# Antibody Fv Variants Against a Bacterial Head-Tail Adaptor Protein

Target, head-tail adaptor protein: MECQITLIHPGEKPEDDEKTVVFAEMNPVGRDEFQSAGVNGYKAECQFVIWAEEYDEQPELLAGNKRLTIYRTYGARPDGKIELYAAERVGNHGR

Starting antibody Fv: VH: QVQLQESGAEVMKPGASVKISCKATGYILIYRAMEWMKQRPGGGLEYIGEIIPILGKSYYNEKFKGKATFTADTSSNTAYMQLSSLTSEDSAVYYCARRGVSGPYWGQGTTLTVSS VL: DIELTQSPATLSVTPGDSVSLSCRASQSVGLNLHWYQQKSHEPPRLLIKYANQLASGIPSRFSGSGSGTDFTLSINSVETEDFGMYFCGQEGLRSITFGGGTKLEIK

Here is the predicted structure of the unmutated complex.
């Protein structure tokens, strides 16, 4: 599924966030991963595929109204793209 | 800049346990998987496994299941690897590392010597 | 597990020579193969990422090629600081493996 996401380098304050809008292919992560994320207080995980040249080690992304943490990458792939694995943090209680 | 600072060298007796630390600066530890490697003197590198703190998951290479245990402490931004039931086979340099598109970031290594 | 086989085990050369080091994977790793240099008592230093991309701060005399199962690290005009161990490593989603290394030594 094609979408736009916003890659984020968080600043010290929210207004200092460095944001970059990119096009991505969004895919679900496997069923076992979803259940593990729920057990660990995280919602379902998603895979985002973007051009590797557009990724600058951002730790977070926005997809729609959801703020996700990028916890793993894979690539570059032969097609010049990189896979980002991200999970939504549970609510605002952060811990 | 991302840096990984490991704890100092350790000399241990067989049968003991040791906990090696890896303090991260320049990023928030919980946001990325942390990987651990072993290198024996004159030998190649072996992958021990990884911890993914945000998911509360760890993966251990089969050779190291029961030998290594990973933890992470968000308040100190430090990852740990505990090695149990030490033998002379555990004498090695141990590295923590984090993947990145500008290259993996490696700790400086912790030398462990297990001798009677 | 994916096995990485490096050859030759040792390569003796004179500064100024050009050399190629081989790494073969037991199954395809696509472009997810990295090359490292390691000198005595130091952590590995990344040279080439993703088969053919030069890592930051690495001299252009280093280059990488290949995909799938066959990979080559090339050093054009070896300099004295290049002597040491060279490893290939693959980064899979759930596993990481390393080759046994090639020692580059002065003839």

Head-tail adaptor proteins help join the head of a tailed phage to its tail. The target site centred on a strand running from Thr69 to Tyr74, flanked by strand residues Glu45, Ile82, Tyr85 and Ala87. Around it lay a short helical stretch at Ala52 and Glu53 and loops that included Lys43, Tyr55, Glu57, Gly75 to Pro78, Glu88 and Arg89. The surface therefore mixed aromatic rings with both acidic and basic groups.

In the starting design, heavy-chain Ile52, Ile54 and Leu55 covered the target's Tyr71, while heavy-chain Glu50 formed a salt bridge with the target's Arg72. Heavy-chain Arg32 and Arg98 both paired with the target's Glu57. The light chain held the other end of the site, where Asn32 met Tyr74 and Tyr50 met Gly75.

All structures and binding outcomes described here were computed by a model; none was measured. "Expected to help" or "to hurt" refers to predicted binding relative to the running best. Each antibody chain is numbered sequentially from its own first residue.

## 1. Heavy-chain Tyr31Glu and Val101Tyr

This variant paired Tyr31Glu in CDR-H1 with Val101Tyr in CDR-H3, and was expected to make little difference. The running best remained the starting design. Tyr31 had rested against the target's Pro59 and Thr69 and hydrogen-bonded to Glu60; Glu31 kept only the Pro59 contact. Tyr101 retained its backbone hydrogen bond to the target's Glu57 and its contact with Tyr55, and added Ile82. The lost hydrogen bond at position 31 may have offset the wider reach at 101, though the swaps were not separated.

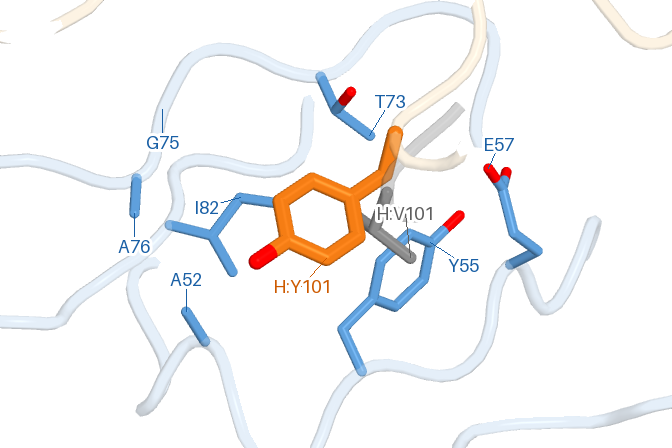
Close-up of heavy-chain Val101Tyr, with the old side chain in gray, the new one in orange and target residues including Tyr55, Glu57 and Ile82 in blue. In every panel, a dashed line is a polar contact in that particular model; the discussion ignores those that don't recur across predictions.

## 2. Heavy-chain Tyr31Phe and Val101Ile, light-chain Tyr50His

Tyr31Phe, Val101Ile and, in CDR-L2, Tyr50His were tried together, and were expected neither to help nor to hurt. None was carried forward. Phe31 still lay against the target's Pro59, Glu60 and Thr69 but lacked the hydroxyl that had bonded to Glu60. Ile101 kept its backbone hydrogen bond to Glu57 and lost contact with Tyr55. On the light chain, Tyr50 had hydrogen-bonded to the backbone of the target's Gly75, whereas His50 only grazed Gly75 and Ala76. The contacts thinned without a predicted penalty, and they do not explain why.

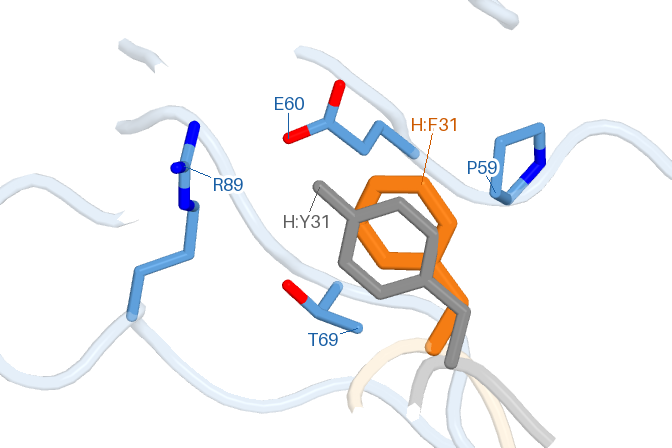
Close-up of heavy-chain Tyr31Phe, with the target's Pro59, Glu60, Thr69 and Arg89.

## 3. Heavy-chain Gly56Asp and light-chain Leu93Pro

With Gly56Asp in CDR-H2 and Leu93Pro in CDR-L3, predicted binding was expected to stay about level, so the starting design was kept. Gly56 had touched the target's Asn40 only lightly, and Asp56 made no lasting contact. Pro93 preserved the backbone hydrogen bond to the target's Arg72 while its side chain moved from Tyr85 to Tyr74. That exchange of one aromatic neighbour for another is consistent with the flat result.

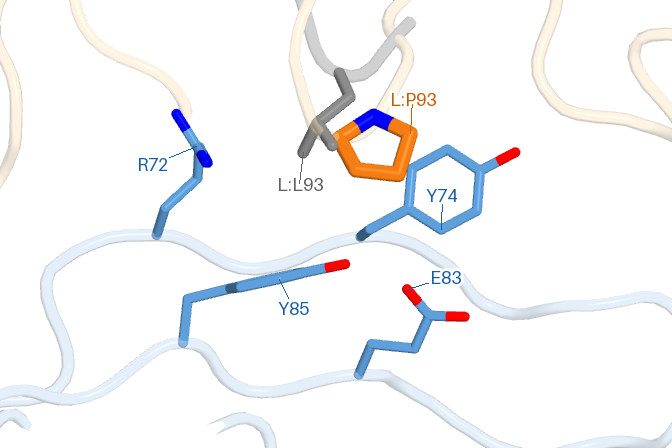
Close-up of light-chain Leu93Pro, with the target's Arg72, Tyr74, Glu83 and Tyr85.

## 4. Heavy-chain Leu55Thr and light-chain Leu93Met

Leu55Thr in CDR-H2 and Leu93Met in CDR-L3 were together expected to change little, and neither entered the running best. Leu55 had covered the target's Glu45 and Tyr71; the smaller Thr55 reached only Glu45. Met93 gave up the backbone hydrogen bond to Arg72 but lay against both Tyr74 and Tyr85. Broader contact from the flexible, nonpolar Met may have compensated for some of what was lost.

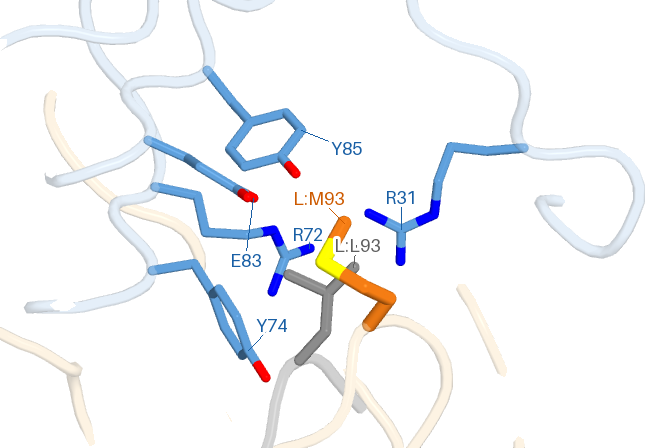
Close-up of light-chain Leu93Met, with target residues including Arg72, Tyr74 and Tyr85.

## 5. Heavy-chain Tyr31Asp and Val101Lys

The variant carrying Tyr31Asp and Val101Lys was expected to help, and both swaps were carried forward. Asp31 gave up the hydrogen bond to the target's Glu60, and its negative charge now sat near that acidic residue. In return it formed a salt bridge with the target's Arg89 and still touched Thr69. The Lys101 side chain hydrogen-bonded to the backbone of Ala52 and Tyr55, while its own backbone kept the bond to Glu57. These new polar links probably contributed, but the variant cannot divide the credit between them.

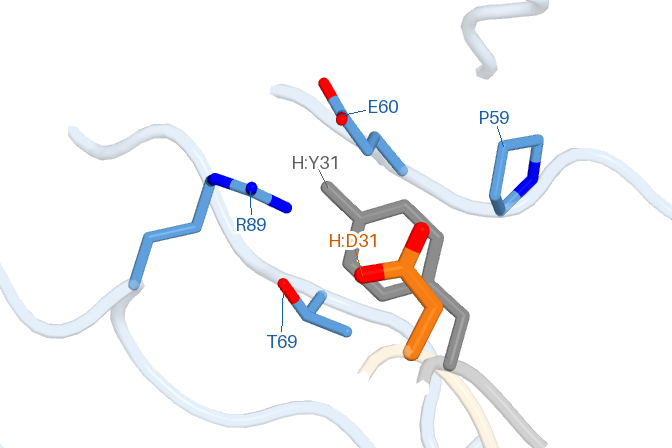
Close-up of heavy-chain Tyr31Asp, with the target's Pro59, Glu60, Thr69 and Arg89.

## 6. Heavy-chain Asp31Tyr and Ile54Gln, light-chain Asn32Leu

Here Asp31Tyr restored the original residue, alongside Ile54Gln in CDR-H2 and Asn32Leu in CDR-L1. The combination was expected to hurt, and the running best kept Asp31, Ile54 and Asn32. Before the swaps, Asp31 paired with the target's Arg89, Ile54 covered Thr69 and Tyr71, and Asn32 lay against Tyr74 and Gly75. The model did not settle on a reliable bound arrangement afterwards, so no new contacts can be compared and no single swap can be blamed.

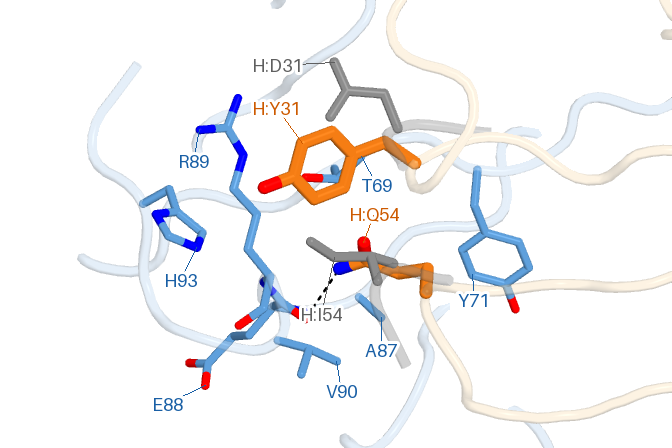
Close-up of heavy-chain Ile54Gln and Asp31Tyr, with target residues including Thr69, Tyr71 and Arg89.

## 7. Heavy-chain Ala33Leu, Lys57Pro and Gly100Val

Ala33Leu in CDR-H1, Lys57Pro in CDR-H2 and Gly100Val in CDR-H3 were expected to leave binding about where it was. The running best did not change. Leu33 kept the backbone-to-backbone hydrogen bond with the target's Tyr71. Pro57 lost the salt bridge that Lys57 had made with Glu45, while Val100 gained contact with Glu57. The whole binder also shifted on the target, which blurs any account of how these gains and losses balanced.

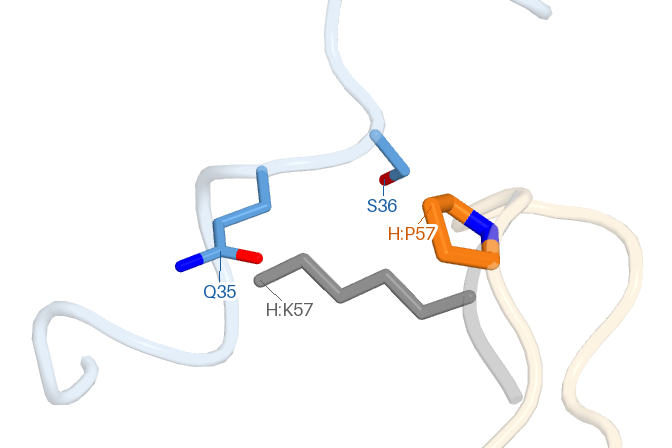
Close-up of heavy-chain Lys57Pro, with the old binder laid onto the new pose and the target's Gln35 and Ser36 shown.

## 8. Heavy-chain Ile30Phe

Ile30Phe, a single swap in CDR-H1, was expected to help and joined the running best. Ile30 had made no lasting contact with the target, whereas Phe30 lay against His93. The larger aromatic side chain plausibly supplied the surface for that contact. The gain came even though heavy-chain Arg32 lost its hydrogen bond to the target's Tyr55 and its salt bridge with Glu57. Asp31 also moved away from the like-charged Glu60.

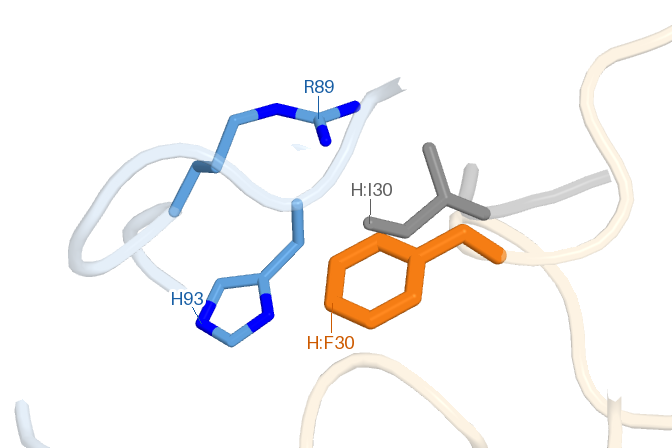
Close-up of heavy-chain Ile30Phe, with the target's Arg89 and His93.

## 9. Heavy-chain Tyr105His

Changing Tyr105 to His near the end of CDR-H3 was expected to make no real difference, and Tyr105 stayed. Neither side chain made a lasting contact with the target. Elsewhere, the salt bridges from heavy-chain Arg98 to the target's Glu57 and from light-chain Arg94 to Asp32 disappeared. The contacts do not show what balanced those losses.

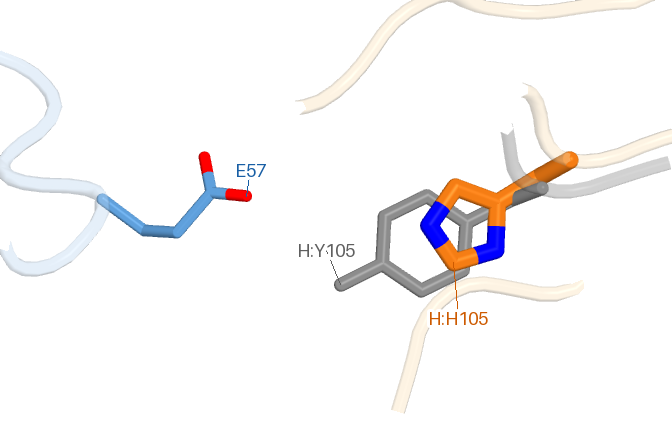
Close-up of heavy-chain Tyr105His, with the target's Glu57.

## 10. Light-chain Asn32Tyr and Tyr50Ser

Two light-chain swaps, Asn32Tyr in CDR-L1 and Tyr50Ser in CDR-L2, were expected to hurt in combination. The running best retained Asn32 and Tyr50. Asn32 had hydrogen-bonded to the target's Tyr74; Tyr32 instead lay against Arg77 and Pro78. Tyr50 had spread across Gly75, Ala76, Arg77 and Pro78, while Ser50 made one hydrogen bond to the backbone of Ala76. The small Ser probably could not replace the broad contact of Tyr, although the loss at position 32 may have mattered too.

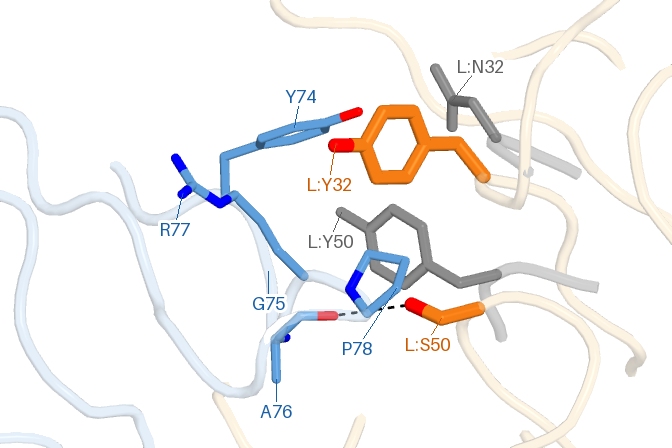
Close-up of light-chain Tyr50Ser and Asn32Tyr, with the target's Tyr74, Gly75, Ala76, Arg77 and Pro78.

## 11. Heavy-chain Ser58Thr and Tyr105Trp

Ser58Thr in CDR-H2 and Tyr105Trp in CDR-H3 were expected to help as a pair, and both became part of the running best. Their direct contacts were modest: Thr58 lost Ser58's light touch on the target's Phe34 and Gln35, and Trp105 just reached Glu57. Nearby, the backbone of heavy-chain Ile54 gained a hydrogen bond to the target's Lys43. That bond may be part of the reason, but neither swap can be credited alone.

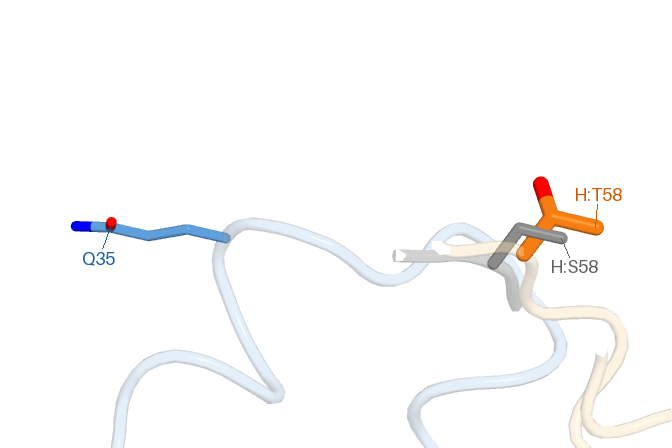
Close-up of heavy-chain Ser58Thr, with the target's Gln35.

## 12. Heavy-chain Lys57Glu and light-chain Asn52Ser

Lys57Glu in CDR-H2 was tried with Asn52Ser in CDR-L2. Little change was expected, and neither swap was kept. Lys57 had formed a salt bridge with the target's Glu45; Glu57 on the heavy chain made no lasting contact. Light-chain position 52 touched nothing steadily before or after. The level result suggests that the Lys57 salt bridge added little overall, though the second swap leaves some doubt.

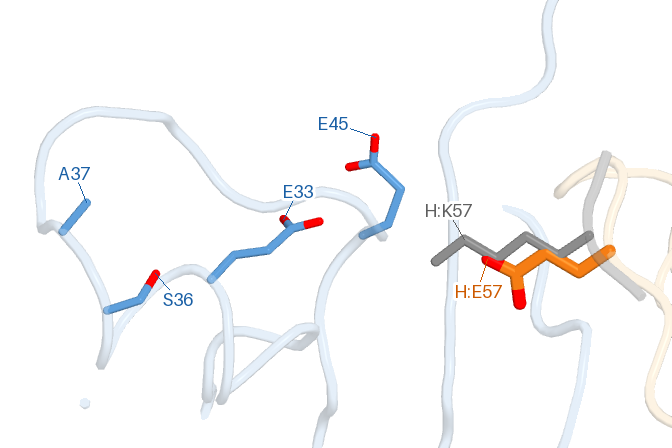
Close-up of heavy-chain Lys57Glu, with the target's Glu33, Ser36, Ala37 and Glu45.

## 13. Heavy-chain Leu55Asn and Lys57His, light-chain Arg94Lys

Leu55Asn, Lys57His and, in CDR-L3, Arg94Lys were expected to hurt badly when combined. All three were left out of the running best. Leu55 had covered the target's Glu45 and Tyr71, but Asn55 only skimmed Glu45. His57 exchanged the salt bridge with Glu45 for contact with Phe34, and Lys94 barely met Glu33. The binder shifted as well, and Ile54 lost its backbone hydrogen bond to Lys43. Replacing nonpolar Leu with polar Asn beside Tyr71 is a plausible contributor, not an isolated cause.

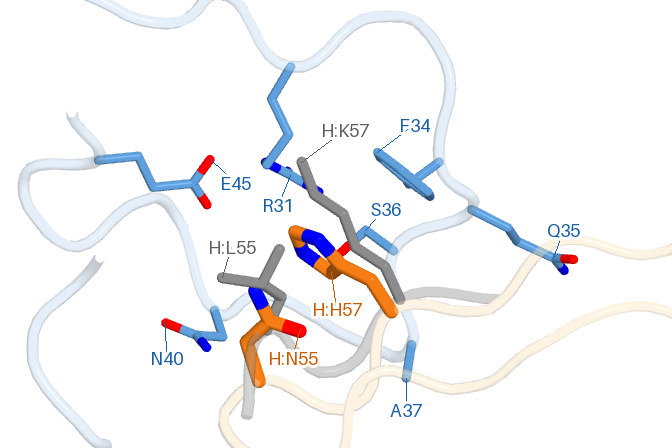
Close-up of heavy-chain Lys57His and Leu55Asn, with target residues including Phe34, Ser36 and Glu45.

## 14. Heavy-chain Asp31Asn and Arg32Asp

With the neighbouring CDR-H1 swaps Asp31Asn and Arg32Asp, a large loss was expected, and the running best held on to Asp31 and Arg32. Asn31 still touched the target's Thr69 but, without a negative charge, lost the salt bridge with Arg89. Arg32 had lain along Tyr71, which the shorter Asp32 hardly met. The binder shifted, and heavy-chain Arg98 lost its salt bridge with the target's Glu57. Lys101 found new contacts with Ile70 and Thr73, but these did not rescue the prediction. The shares of the two swaps remain unknown.

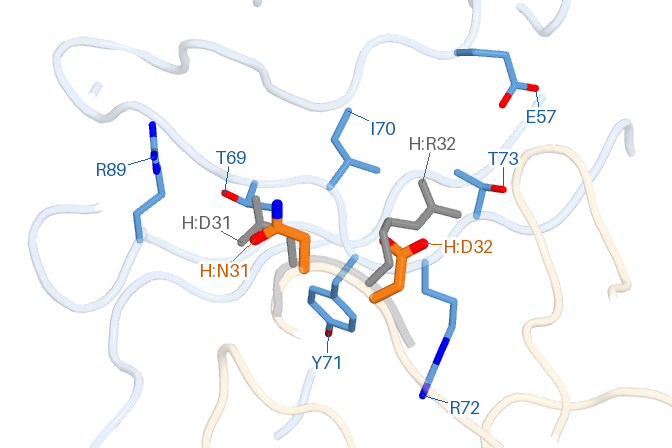
Close-up of heavy-chain Asp31Asn and Arg32Asp, with target residues including Tyr71, Thr73 and Arg89.

## 15. Heavy-chain Leu55Gln and light-chain Gln53Leu

Leu55Gln in CDR-H2 and Gln53Leu in CDR-L2 were jointly expected to hurt badly, so neither was retained. Gln55 kept Leu55's contacts with the target's Glu45 and Tyr71 and even added Ala87. Leu53 lightly touched Ala76, Arg77 and Pro78. The one listed loss was the backbone hydrogen bond from Ile54 to Lys43. Contacts alone therefore do not account for so large a drop; the cost of placing a polar amide in a largely nonpolar spot is one possibility.

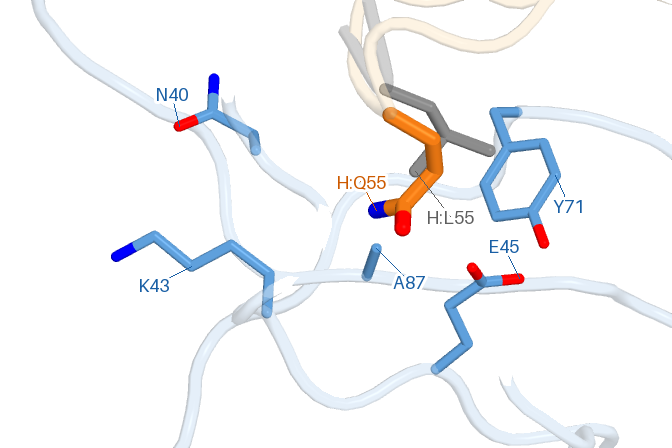
Close-up of heavy-chain Leu55Gln, with the target's Asn40, Lys43, Glu45, Tyr71 and Ala87.

## 16. Heavy-chain Lys57Glu and Pro104Tyr, light-chain Ser95Gly

Lys57Glu returned, now with Pro104Tyr in CDR-H3 and Ser95Gly in CDR-L3. This variant was expected to help, and all three swaps were carried forward. Heavy-chain Glu57 sat near the like-charged Glu45 of the target, an unfavourable pairing on its own. Positions 104 and 95 made no lasting contact before or after. The visible gains lay elsewhere: the heavy-chain Arg99 side chain hydrogen-bonded to the backbone of the target's Thr73, and light-chain Tyr50 did the same with Ala76. These bonds may explain the improvement, but which swap produced them is unresolved.

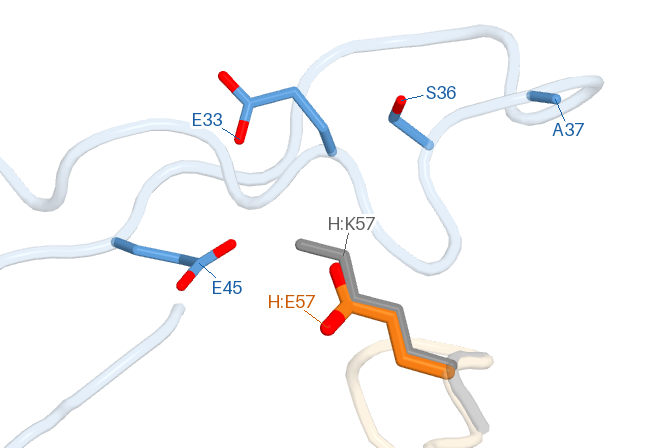
Close-up of heavy-chain Lys57Glu, with the target's Glu33, Ser36, Ala37 and Glu45.

## 17. Heavy-chain Tyr59Val and light-chain Arg94Glu

Tyr59Val in CDR-H2 and Arg94Glu in CDR-L3 were expected to hurt, and the running best kept Tyr59 and Arg94. Neither Tyr59 nor Val59 held a lasting contact with the target. Arg94 had sat near the like-charged Arg72, and Glu94 removed that repulsion without forming a steady contact of its own. Simple charge reasoning would have suggested a benefit, so the contacts leave this result unexplained.

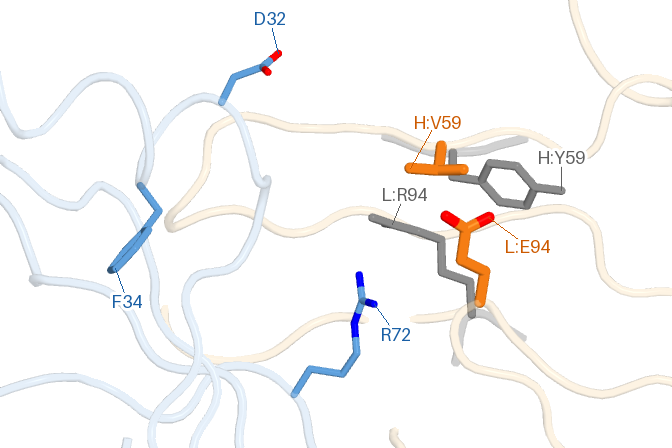
Close-up of light-chain Arg94Glu and heavy-chain Tyr59Val, with the target's Asp32, Phe34 and Arg72.

## 18. Light-chain Leu31Arg

The single swap Leu31Arg in CDR-L1 was expected to have no clear effect, and Leu31 was kept. Both Leu31 and Arg31 lay against the target's Pro78. Arg can offer the nonpolar part of its long side chain to such a surface, which may be why the added charge brought neither gain nor loss.

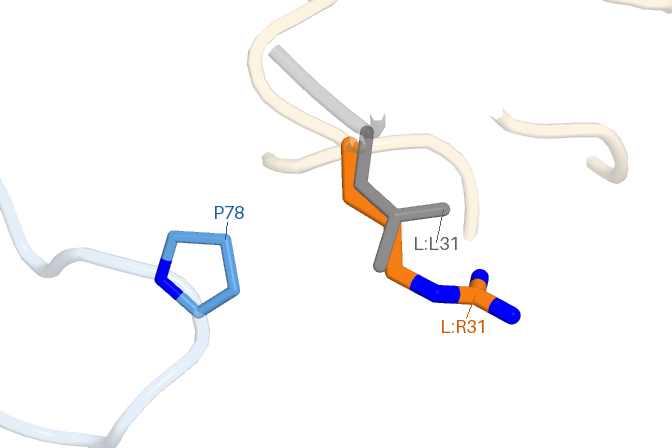
Close-up of light-chain Leu31Arg, with the target's Pro78.

## Overall best design

The best design was the variant from section 16. It carried heavy-chain Ile30Phe, Tyr31Asp, Lys57Glu, Ser58Thr, Val101Lys, Pro104Tyr and Tyr105Trp, with light-chain Ser95Gly. It was predicted to bind far better than the starting design, and its modelled interface was confident.

Final design: VH: QVQLQESGAEVMKPGASVKISCKATGYILFDRAMEWMKQRPGGGLEYIGEIIPILGETYYNEKFKGKATFTADTSSNTAYMQLSSLTSEDSAVYYCARRGKSGYWWGQGTTLTVSS VL: DIELTQSPATLSVTPGDSVSLSCRASQSVGLNLHWYQQKSHEPPRLLIKYANQLASGIPSRFSGSGSGTDFTLSINSVETEDFGMYFCGQEGLRGITFGGGTKLEIK

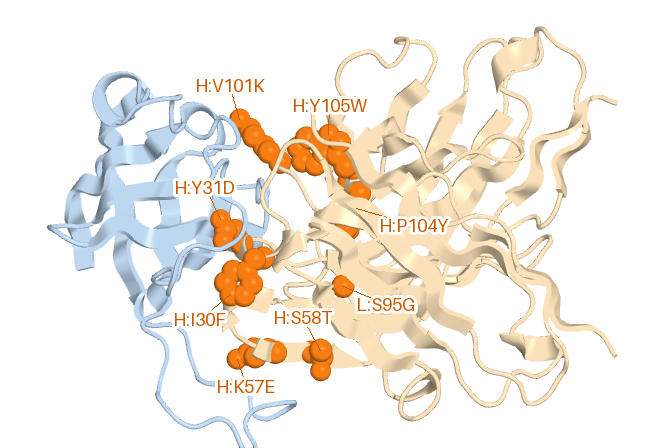
The whole final complex, with the target in pale blue, the binder in pale orange and the side chains that differ from the start as orange spheres.

## What this target wants from a binder

The predictions favored a nonpolar centre over the target's Tyr71, supplied by heavy-chain Ile52, Ile54 and Leu55. At position 55, variants with Asn or Gln fared far worse, while one with Thr held level in the starting background. Large polar side chains there are best avoided, although every test included another swap.

Around that centre, the predictions favored matched charge. Heavy-chain Asp31 faced the target's Arg89, Glu50 faced Arg72 and Arg98 faced Glu57. Variants that removed Asp31 lost ground, always with other changes present, and Glu31 in the starting background did not find Arg89. Arg32 also appeared worth keeping, since its one replacement, Asp, belonged to a variant that fell sharply. Lys101 suited the backbone around Ala52 and Tyr55, but its benefit was never separated from that of Asp31.

Phe at heavy-chain position 30 had the clearest support, because it was tested alone. Its contact with His93 was nevertheless absent from the final interface. Position 57 did not need its salt bridge with Glu45, since variants with Pro or Glu there held level or better.

On the light chain, the predictions favored Asn32 near Tyr74 and a broad Tyr50 across Ala76 to Pro78. Both variants that replaced Asn32 fared worse, again in combinations. His50 was tolerated early on, so the need for Tyr50 is less certain. Positions 31 and 93 were more forgiving, while changes to Arg94 appeared only in losing combinations and are best made cautiously.